Fitting a minibinder to a bacterial Mrr domain protein

The surface this binder covers is mostly helical. A polar stretch of serine, arginine and glutamine lies beside a more hydrophobic patch of phenylalanine, proline, isoleucine, leucine and tyrosine. It belongs to the target, a bacterial protein containing a type IV restriction endonuclease Mrr domain.

The target sequence is: MLNENKSEISLRIRRTDSAGLLTEWAKLQTTEMSNHNKGLILELMICRAFELEGATVKYPYDVKVQNMNSEQIDGAVYFDHIACLIECKNEADPINFEPISKLRSQLQRRPSGTIGAIFTTSGFTEPAIILAQYTSPQTILLWERKEIEQCLNQKSFKSGLLKKYNYCIEMGLSNYSLIEA

The starting binder, 64 residues forming two helices, is: MSFEEKELEYLIDILKEQREKAKERARRASGEEKAAAEKLIRQFDKLIELIEEKLEEKRRARRQ

In silico complex, binder last:
Amino acid sequence: MLNENKSEISLRIRRTDSAGLLTEWAKLQTTEMSNHNKGLILELMICRAFELEGATVKYPYDVKVQNMNSEQIDGAVYFDHIACLIECKNEADPINFEPISKLRSQLQRRPSGTIGAIFTTSGFTEPAIILAQYTSPQTILLWERKEIEQCLNQKSFKSGLLKKYNYCIEMGLSNYSLIEA
Amino acid sequence: MSFEEKELEYLIDILKEQREKAKERARRASGEEKAAAEKLIRQFDKLIELIEEKLEEKRRARRQ
Repeated sequence: MLNENKSEISLRIRRTDSAGLLTEWAKLQTTEMSNHNKGLILELMICRAFELEGATVKYPYDVKVQNMNSEQIDGAVYFDHIACLIECKNEADPINFEPISKLRSQLQRRPSGTIGAIFTTSGFTEPAIILAQYTSPQTILLWERKEIEQCLNQKSFKSGLLKKYNYCIEMGLSNYSLIEA
Repeated sequence: MSFEEKELEYLIDILKEQREKAKERARRASGEEKAAAEKLIRQFDKLIELIEEKLEEKRRARRQ
């Protein structure tokens, strides 16, 4: 399993069903593998989960930016009135402000109303959570491990994203928790 | 100056403005409302410091 290349990982995950995603999620929790492979599996799983729920998803893809820089986008998710850029992080430490700043910059180059979501297995630092409240007019919604797990089990990524988006509209907070306290 | 440096400078400016609003709220409030505003000021202080450190790091790297 640690010897799979990126193409083999992508093929496996893009062809799996919801039960297969739960198996992949369990492997991430218990299987020793590189952080690079865990990151790739996480981003493919999230995008596949949305796809299995009926969203249109392009994942992953590259965009050539002026001055010959390129962007790699983990995914773009479309359903109902939502157009959302996806970023996934599987790191040992909680996510600091920098991924939020980067996604904000990427959203500035997209049509108005495009939102962003960051999915992490390690959580967010308090400074990152605060920054996410001040990315207006860009909307960046924060997702943590327990929320990902719940949505995989309940097939509720689409409804979860809508709940977080609606809460952000109503309360101005980017980190509404899908997990009951 | 790079796009990333401009982004960090912009965020610092916005957050400093929000910190000033929180300071004004703290001056006018009492009890729990005042404590909440003071906590928010500390959160802005920490966030601004982190972003300023990153901005200085990028400026030094550009000069090298």

All structures here are computed, and every change in binding is a prediction rather than a measurement. Each variant is made from, and compared with, the baseline, meaning the best design so far. Residues named with numbers up to 64 are the binder's, and those with higher numbers are the target's.

Glu7, on the binder's first helix, forms a salt bridge with the target's Arg104. What happens when E7N puts a shorter, neutral amide there?

The variant is predicted to bind more tightly and becomes the baseline. Asn7 hydrogen bonds to Arg104 and to both the side chain and backbone of Ser101, and it rests against Ser105. An amide can both donate and accept hydrogen bonds, which probably suits this polar stretch.

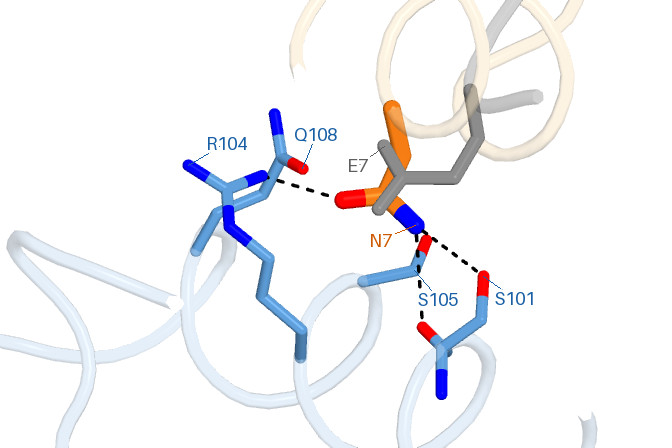
E7N beside Ser101, Arg104, Ser105 and Gln108, with the old side chain in gray, the new one in orange and target residues in blue. Only one of the repeated predictions is pictured each time, with dashes for its possible hydrogen bonds; the text follows the consensus of the predictions, so the two can differ.

On the second helix, Leu50 lies against the target's Phe97 and Pro127. How does an aromatic ring, introduced by L50F, fare there?

It is predicted to bind much more weakly, so leucine stays. Phe50 still meets Phe97 but loses Pro127. The larger, rigid ring may be hard to accommodate without disturbing how the helix sits.

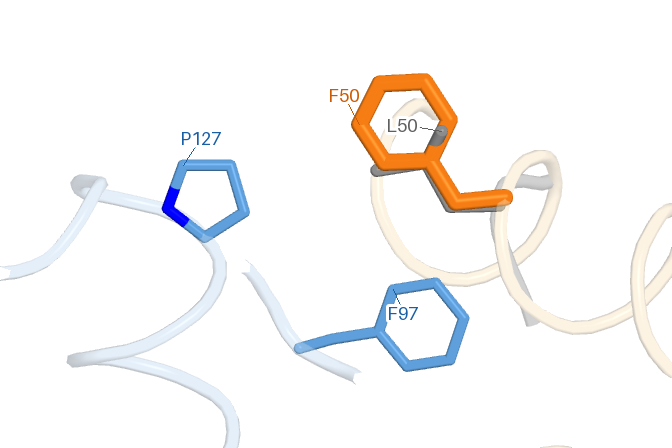
L50F with the target's Phe97 and Pro127.

Leu47, a turn earlier on that helix, nestles among the target's Pro127, Ile130 and Leu131. What does L47F do?

Predicted binding is far weaker, and the edit is dropped. The model cannot place this variant reliably, so there are no new contacts to interpret. A plausible reading is that phenylalanine is too bulky for the space leucine fills.

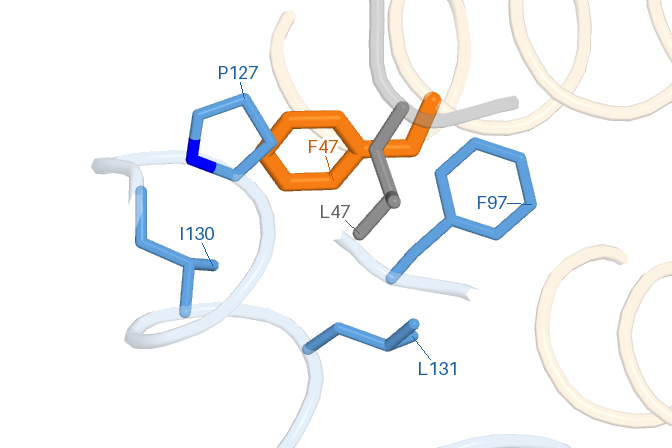
L47F with the target's Phe97, Pro127, Ile130 and Leu131.

Ile14, on the first helix, only grazes the target's Tyr134. What follows from the much larger side chain of I14W?

This variant is predicted to bind more weakly and is set aside. Trp14 hydrogen bonds to the backbone of Tyr134, but the surrounding packing changes: Leu15 moves from Tyr134 to Leu131, Leu40 meets Tyr134, and Leu47 loses Ile130. Making room for the indole may cost more than its hydrogen bond returns.

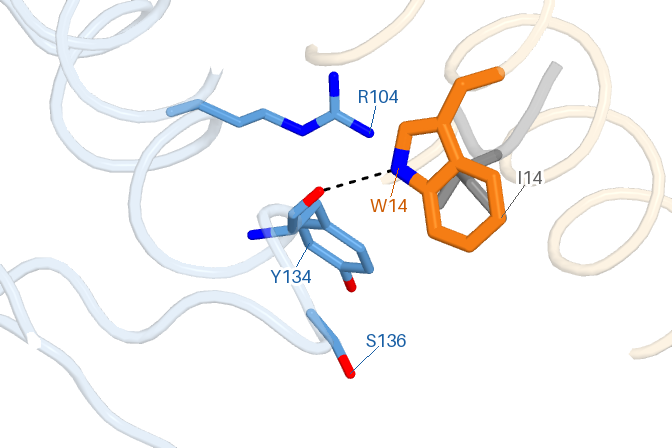
I14W with the target's Arg104, Tyr134 and Ser136.

Near the binder's N terminus, Phe3 brushes the target's Ser105, Gln108 and Arg109. Does adding a hydroxyl through F3Y matter?

Predicted binding is about the same, and the baseline keeps Phe3. Tyr3 does hydrogen bond to Gln108, but at the edge of an interface such a bond may simply replace one with water.

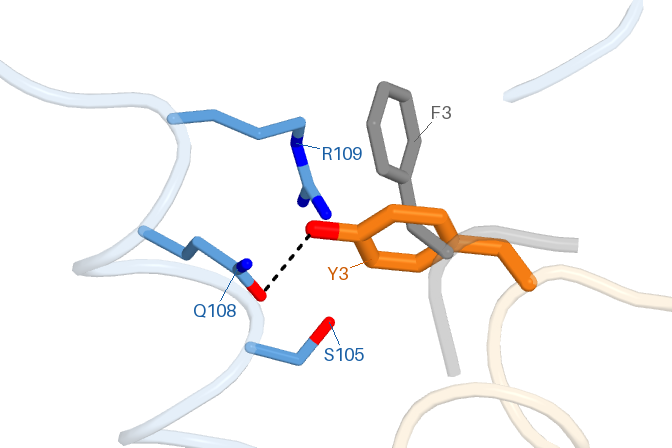
F3Y with the target's Ser105, Gln108 and Arg109.

What if L47A trims Leu47, which touches the target's Pro127, Ile130 and Leu131, down to a methyl group?

The trimmed binder is predicted to bind much more weakly, and leucine is retained. Ala47 reaches only Pro127, although Ile51 picks up Leu131. This baseline seems to depend on leucine to cover the hydrophobic patch.

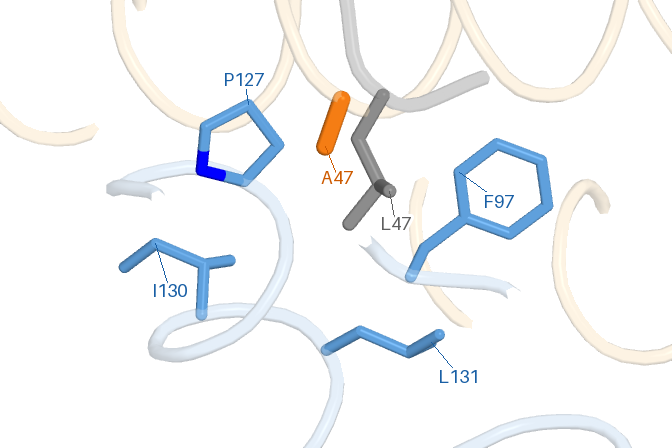
L47A with the target's Phe97, Pro127, Ile130 and Leu131.

Leu11, on the first helix, sits against the target's Ser101, Arg104 and Leu131. What comes of placing a negative charge there with L11D?

The result is predicted to bind more tightly, so L11D joins E7N in the baseline. Asp11 forms a salt bridge with Arg104 and a hydrogen bond with Ser101. Asn7 trades its earlier hydrogen bonds for a bond to Ser105 and a backbone bond to Arg104, while Leu15 gains Leu131. A carboxylate probably satisfies the arginine and serine in a way leucine cannot.

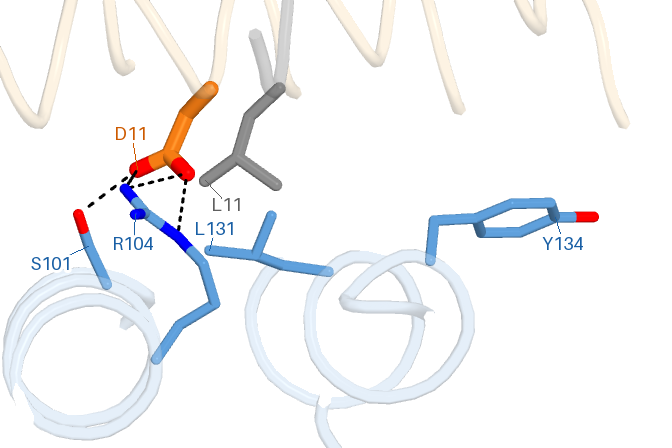
L11D with the target's Ser101, Arg104, Leu131 and Tyr134.

Ile14 still makes only glancing contact with the target's Tyr134. How does I14N, a small polar replacement, compare?

Tighter binding is predicted, and the edit is carried forward. Asn14 hydrogen bonds to the backbone of Tyr134. Tryptophan reaches that backbone too, so asparagine's likely advantage is that it does so without rearranging its neighbors.

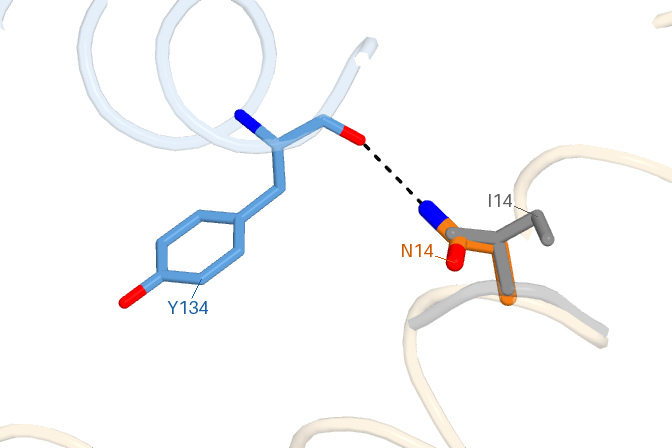
I14N with the target's Tyr134.

Ser30 lies in the loop between the binder's helices and has no lasting contact with the target. What is the effect of S30G?

The prediction is essentially unchanged, and serine stays. Gly30 is also out of contact, and any flexibility it adds appears to matter little to the interface.

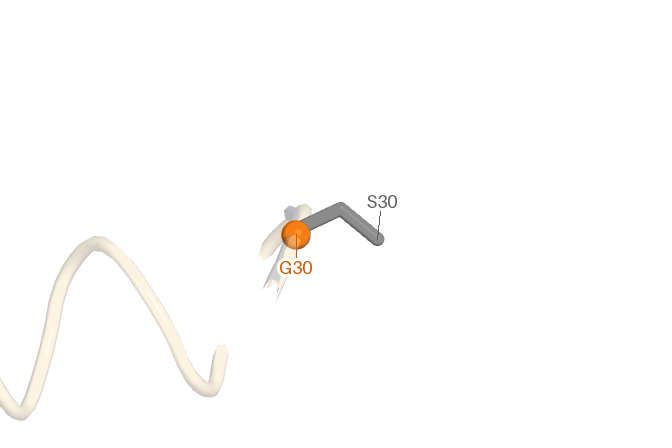
S30G, with no target residue near enough to be drawn.

In the baseline carrying E7N/L11D/I14N, Leu47 touches the target's Phe97, Pro127, Ile130 and Leu131. What does L47A do in this setting?

Here it is predicted to bind about as tightly as the baseline, which stands. Ala47 keeps only Pro127, while Leu8 gains Phe97 and Lys58 replaces Lys54 in a salt bridge with the target's Glu98. These shifts, or the polar contacts now on the first helix, may cushion the loss. The cost of an edit can evidently depend on the rest of the sequence.

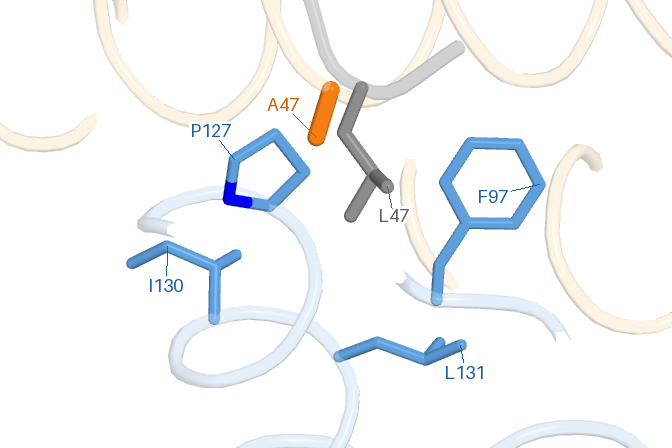
L47A beside the target's Phe97, Pro127, Ile130 and Leu131.

Asn14 bonds to the backbone of the target's Tyr134. On the second helix, Phe44 leans on Ile130 and Tyr134, and Lys54 lies against Phe97 and Glu98, pairing with the latter's charge. How does N14W/F44Y/K54R fare?

The combination is predicted to bind far more weakly and is discarded. No dependable placement of the binder emerges, so contacts cannot explain the result. Trp14 is a suspect given its earlier showing, but its effect cannot be separated from those of the other edits.

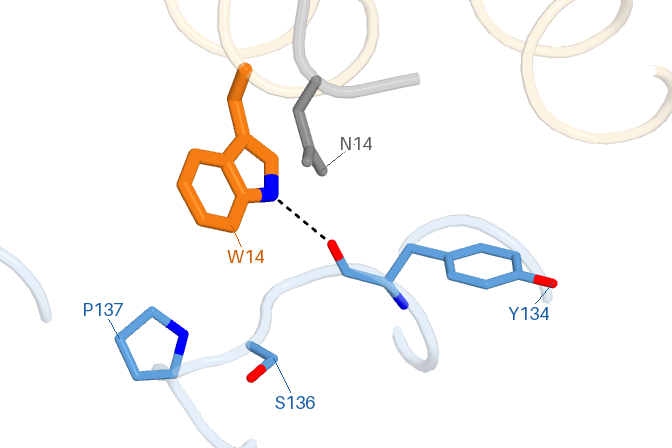
N14W with the target's Tyr134, Ser136 and Pro137.

Gln18 on the first helix and Leu40 and Phe44 on the second all touch the target's Tyr134, with Phe44 also meeting Ile130. What does Q18H/L40A/F44I do?

This variant is predicted to bind more tightly, and all three edits enter the baseline. His18 and Ile44 rest on Tyr134, while Ala40 hardly reaches it. Leu15 shifts from Leu131 to Tyr134, Leu8 gains Phe97, the backbone of Asn7 bonds to Ser101, and Gln43 loses its hydrogen bond to Glu126. Smaller side chains may let the helices settle around the tyrosine, though the credit belongs to the set as a whole.

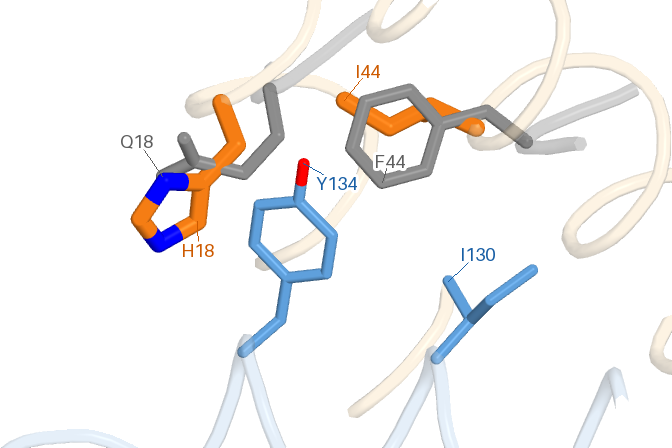
F44I and Q18H with the target's Ile130 and Tyr134.

Lys23, on the first helix, makes no persistent contact with the target. Does K23R change anything?

Computed binding holds level, so lysine remains. Arg23 keeps the positive charge and likewise finds no partner, which probably accounts for the result.

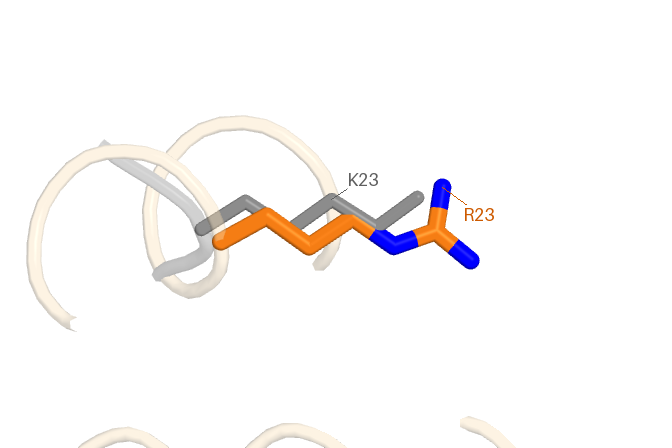
K23R, with no target residue close enough to show.

With Ile44 now nearby, Leu47 contacts the target's Pro127, Ile130 and Leu131. How does this baseline respond to L47A?

The variant is predicted to bind more weakly and is not kept. Ala47 touches Pro127 and Ile130 but loses Leu131, which Leu15 picks up. A methyl group presumably fills the patch less completely, and the substitute contact seems not to compensate.

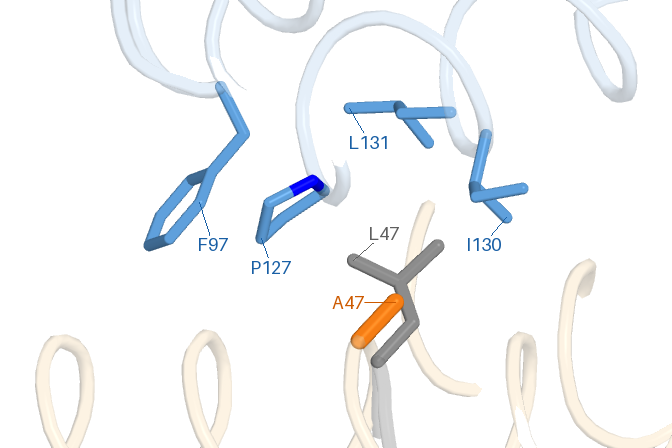
L47A near the target's Phe97, Pro127, Ile130 and Leu131.

Phe3 now rests on Val65, in a target loop. What happens when F3E exchanges its ring for an acid?

Little changes in predicted binding, and Phe3 is kept. Glu3 leaves Val65 and only skims Ser105 and Arg109, suggesting that the valine contact is worth little.

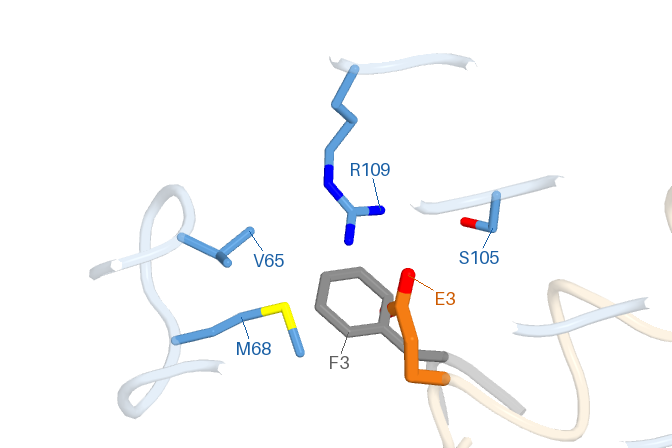
F3E with the target's Val65, Met68, Ser105 and Arg109.

Leu50 touches the target's Pro127, whereas Glu17 on the first helix and Lys34 on the second have no regular target partner. What is the effect of E17R/K34R/L50A?

The variant is predicted to bind about equally well, leaving the baseline in place. Neither arginine engages the target, and Ala50 merely brushes Phe97. Unless the edits offset one another, Leu50's contact is dispensable here, which fits the idea that Phe50 suffers from its bulk.

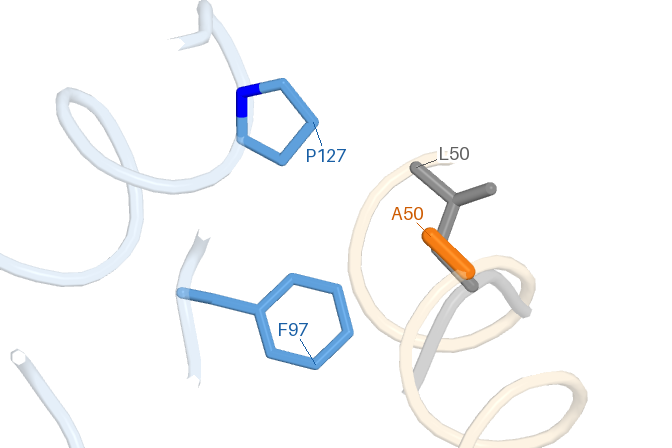
L50A with the target's Phe97 and Pro127.

What does E17R do alone, reversing the charge of a residue that has no stable contact with the target?

Predicted binding again stays about level, and Glu17 remains. Arg17 does not settle on the target, and its neutral result makes it unlikely to be masking a penalty from L50A.

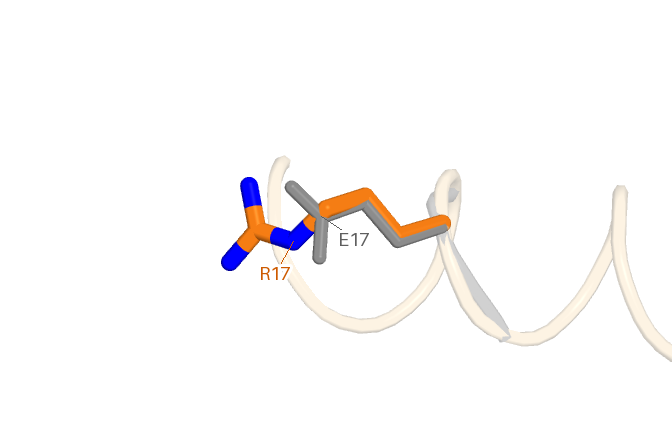
E17R, with no target residue within drawing range.

Lys21 and Glu24, on the first helix, lack steady target partners, while Leu47 meets Pro127, Ile130 and Leu131. How does K21A/E24V/L47A compare with the baseline?

It is predicted to bind more weakly, and none of its edits is adopted. Ala21 and Val24 remain out of contact. Ala47 holds Pro127 and Ile130 but cedes Leu131 to Leu15, and Asn7 loses its backbone bond to Ser101. Since L47A alone also weakens predicted binding on this baseline, it is the likeliest cause.

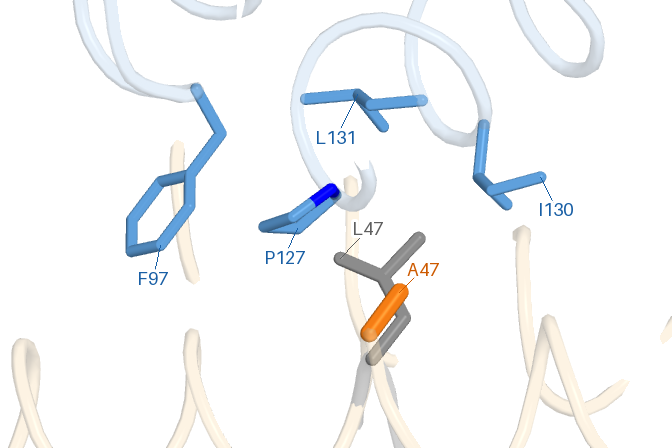
L47A alongside the target's Phe97, Pro127, Ile130 and Leu131.

The best design overall carries E7N/L11D/I14N/Q18H/L40A/F44I. It is predicted to bind far more tightly than the starting binder, and its interface is modelled with confidence.

Its sequence is: MSFEEKNLEYDIDNLKEHREKAKERARRASGEEKAAAEKAIRQIDKLIELIEEKLEEKRRARRQ

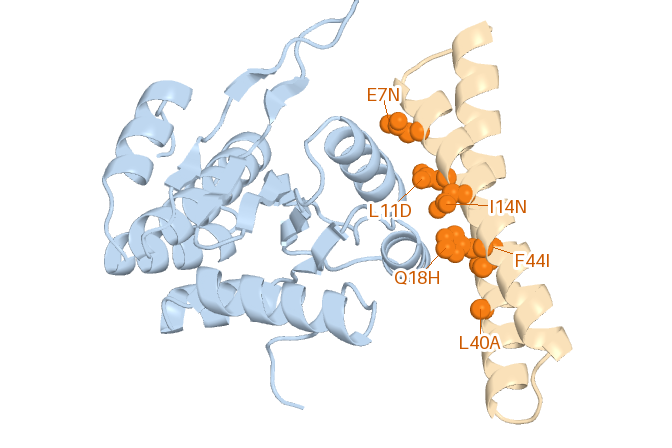
The whole final complex, with the target in pale blue, the binder in pale orange and side chains that differ from the start as orange spheres.

Against this target, the predictions favor short polar side chains at three positions on the binder's first helix. Asn7 and Asp11 engage the target's Ser101, Arg104 and Ser105, with the aspartate supplying the salt bridge, and Asn14 bonds to the backbone of Tyr134. Around that tyrosine, they favor His18, Ala40 and Ile44 as a group, alongside Leu15.

On the second helix, they favor leucine at position 47 to cover the target's Pro127, Ile130 and Leu131. Phenylalanine there is strongly disfavored, and alanine is disfavored in most settings. Leu8, Ile51 and Lys54 cover Phe97, Lys58 pairs with Glu98, and Tyr10 meets Arg104 and Gln108, though no variant tests these positions alone.

The predictions also argue against large rings at binder positions 14 and 50, and they show little to gain from the edits tried at position 3 or away from the interface.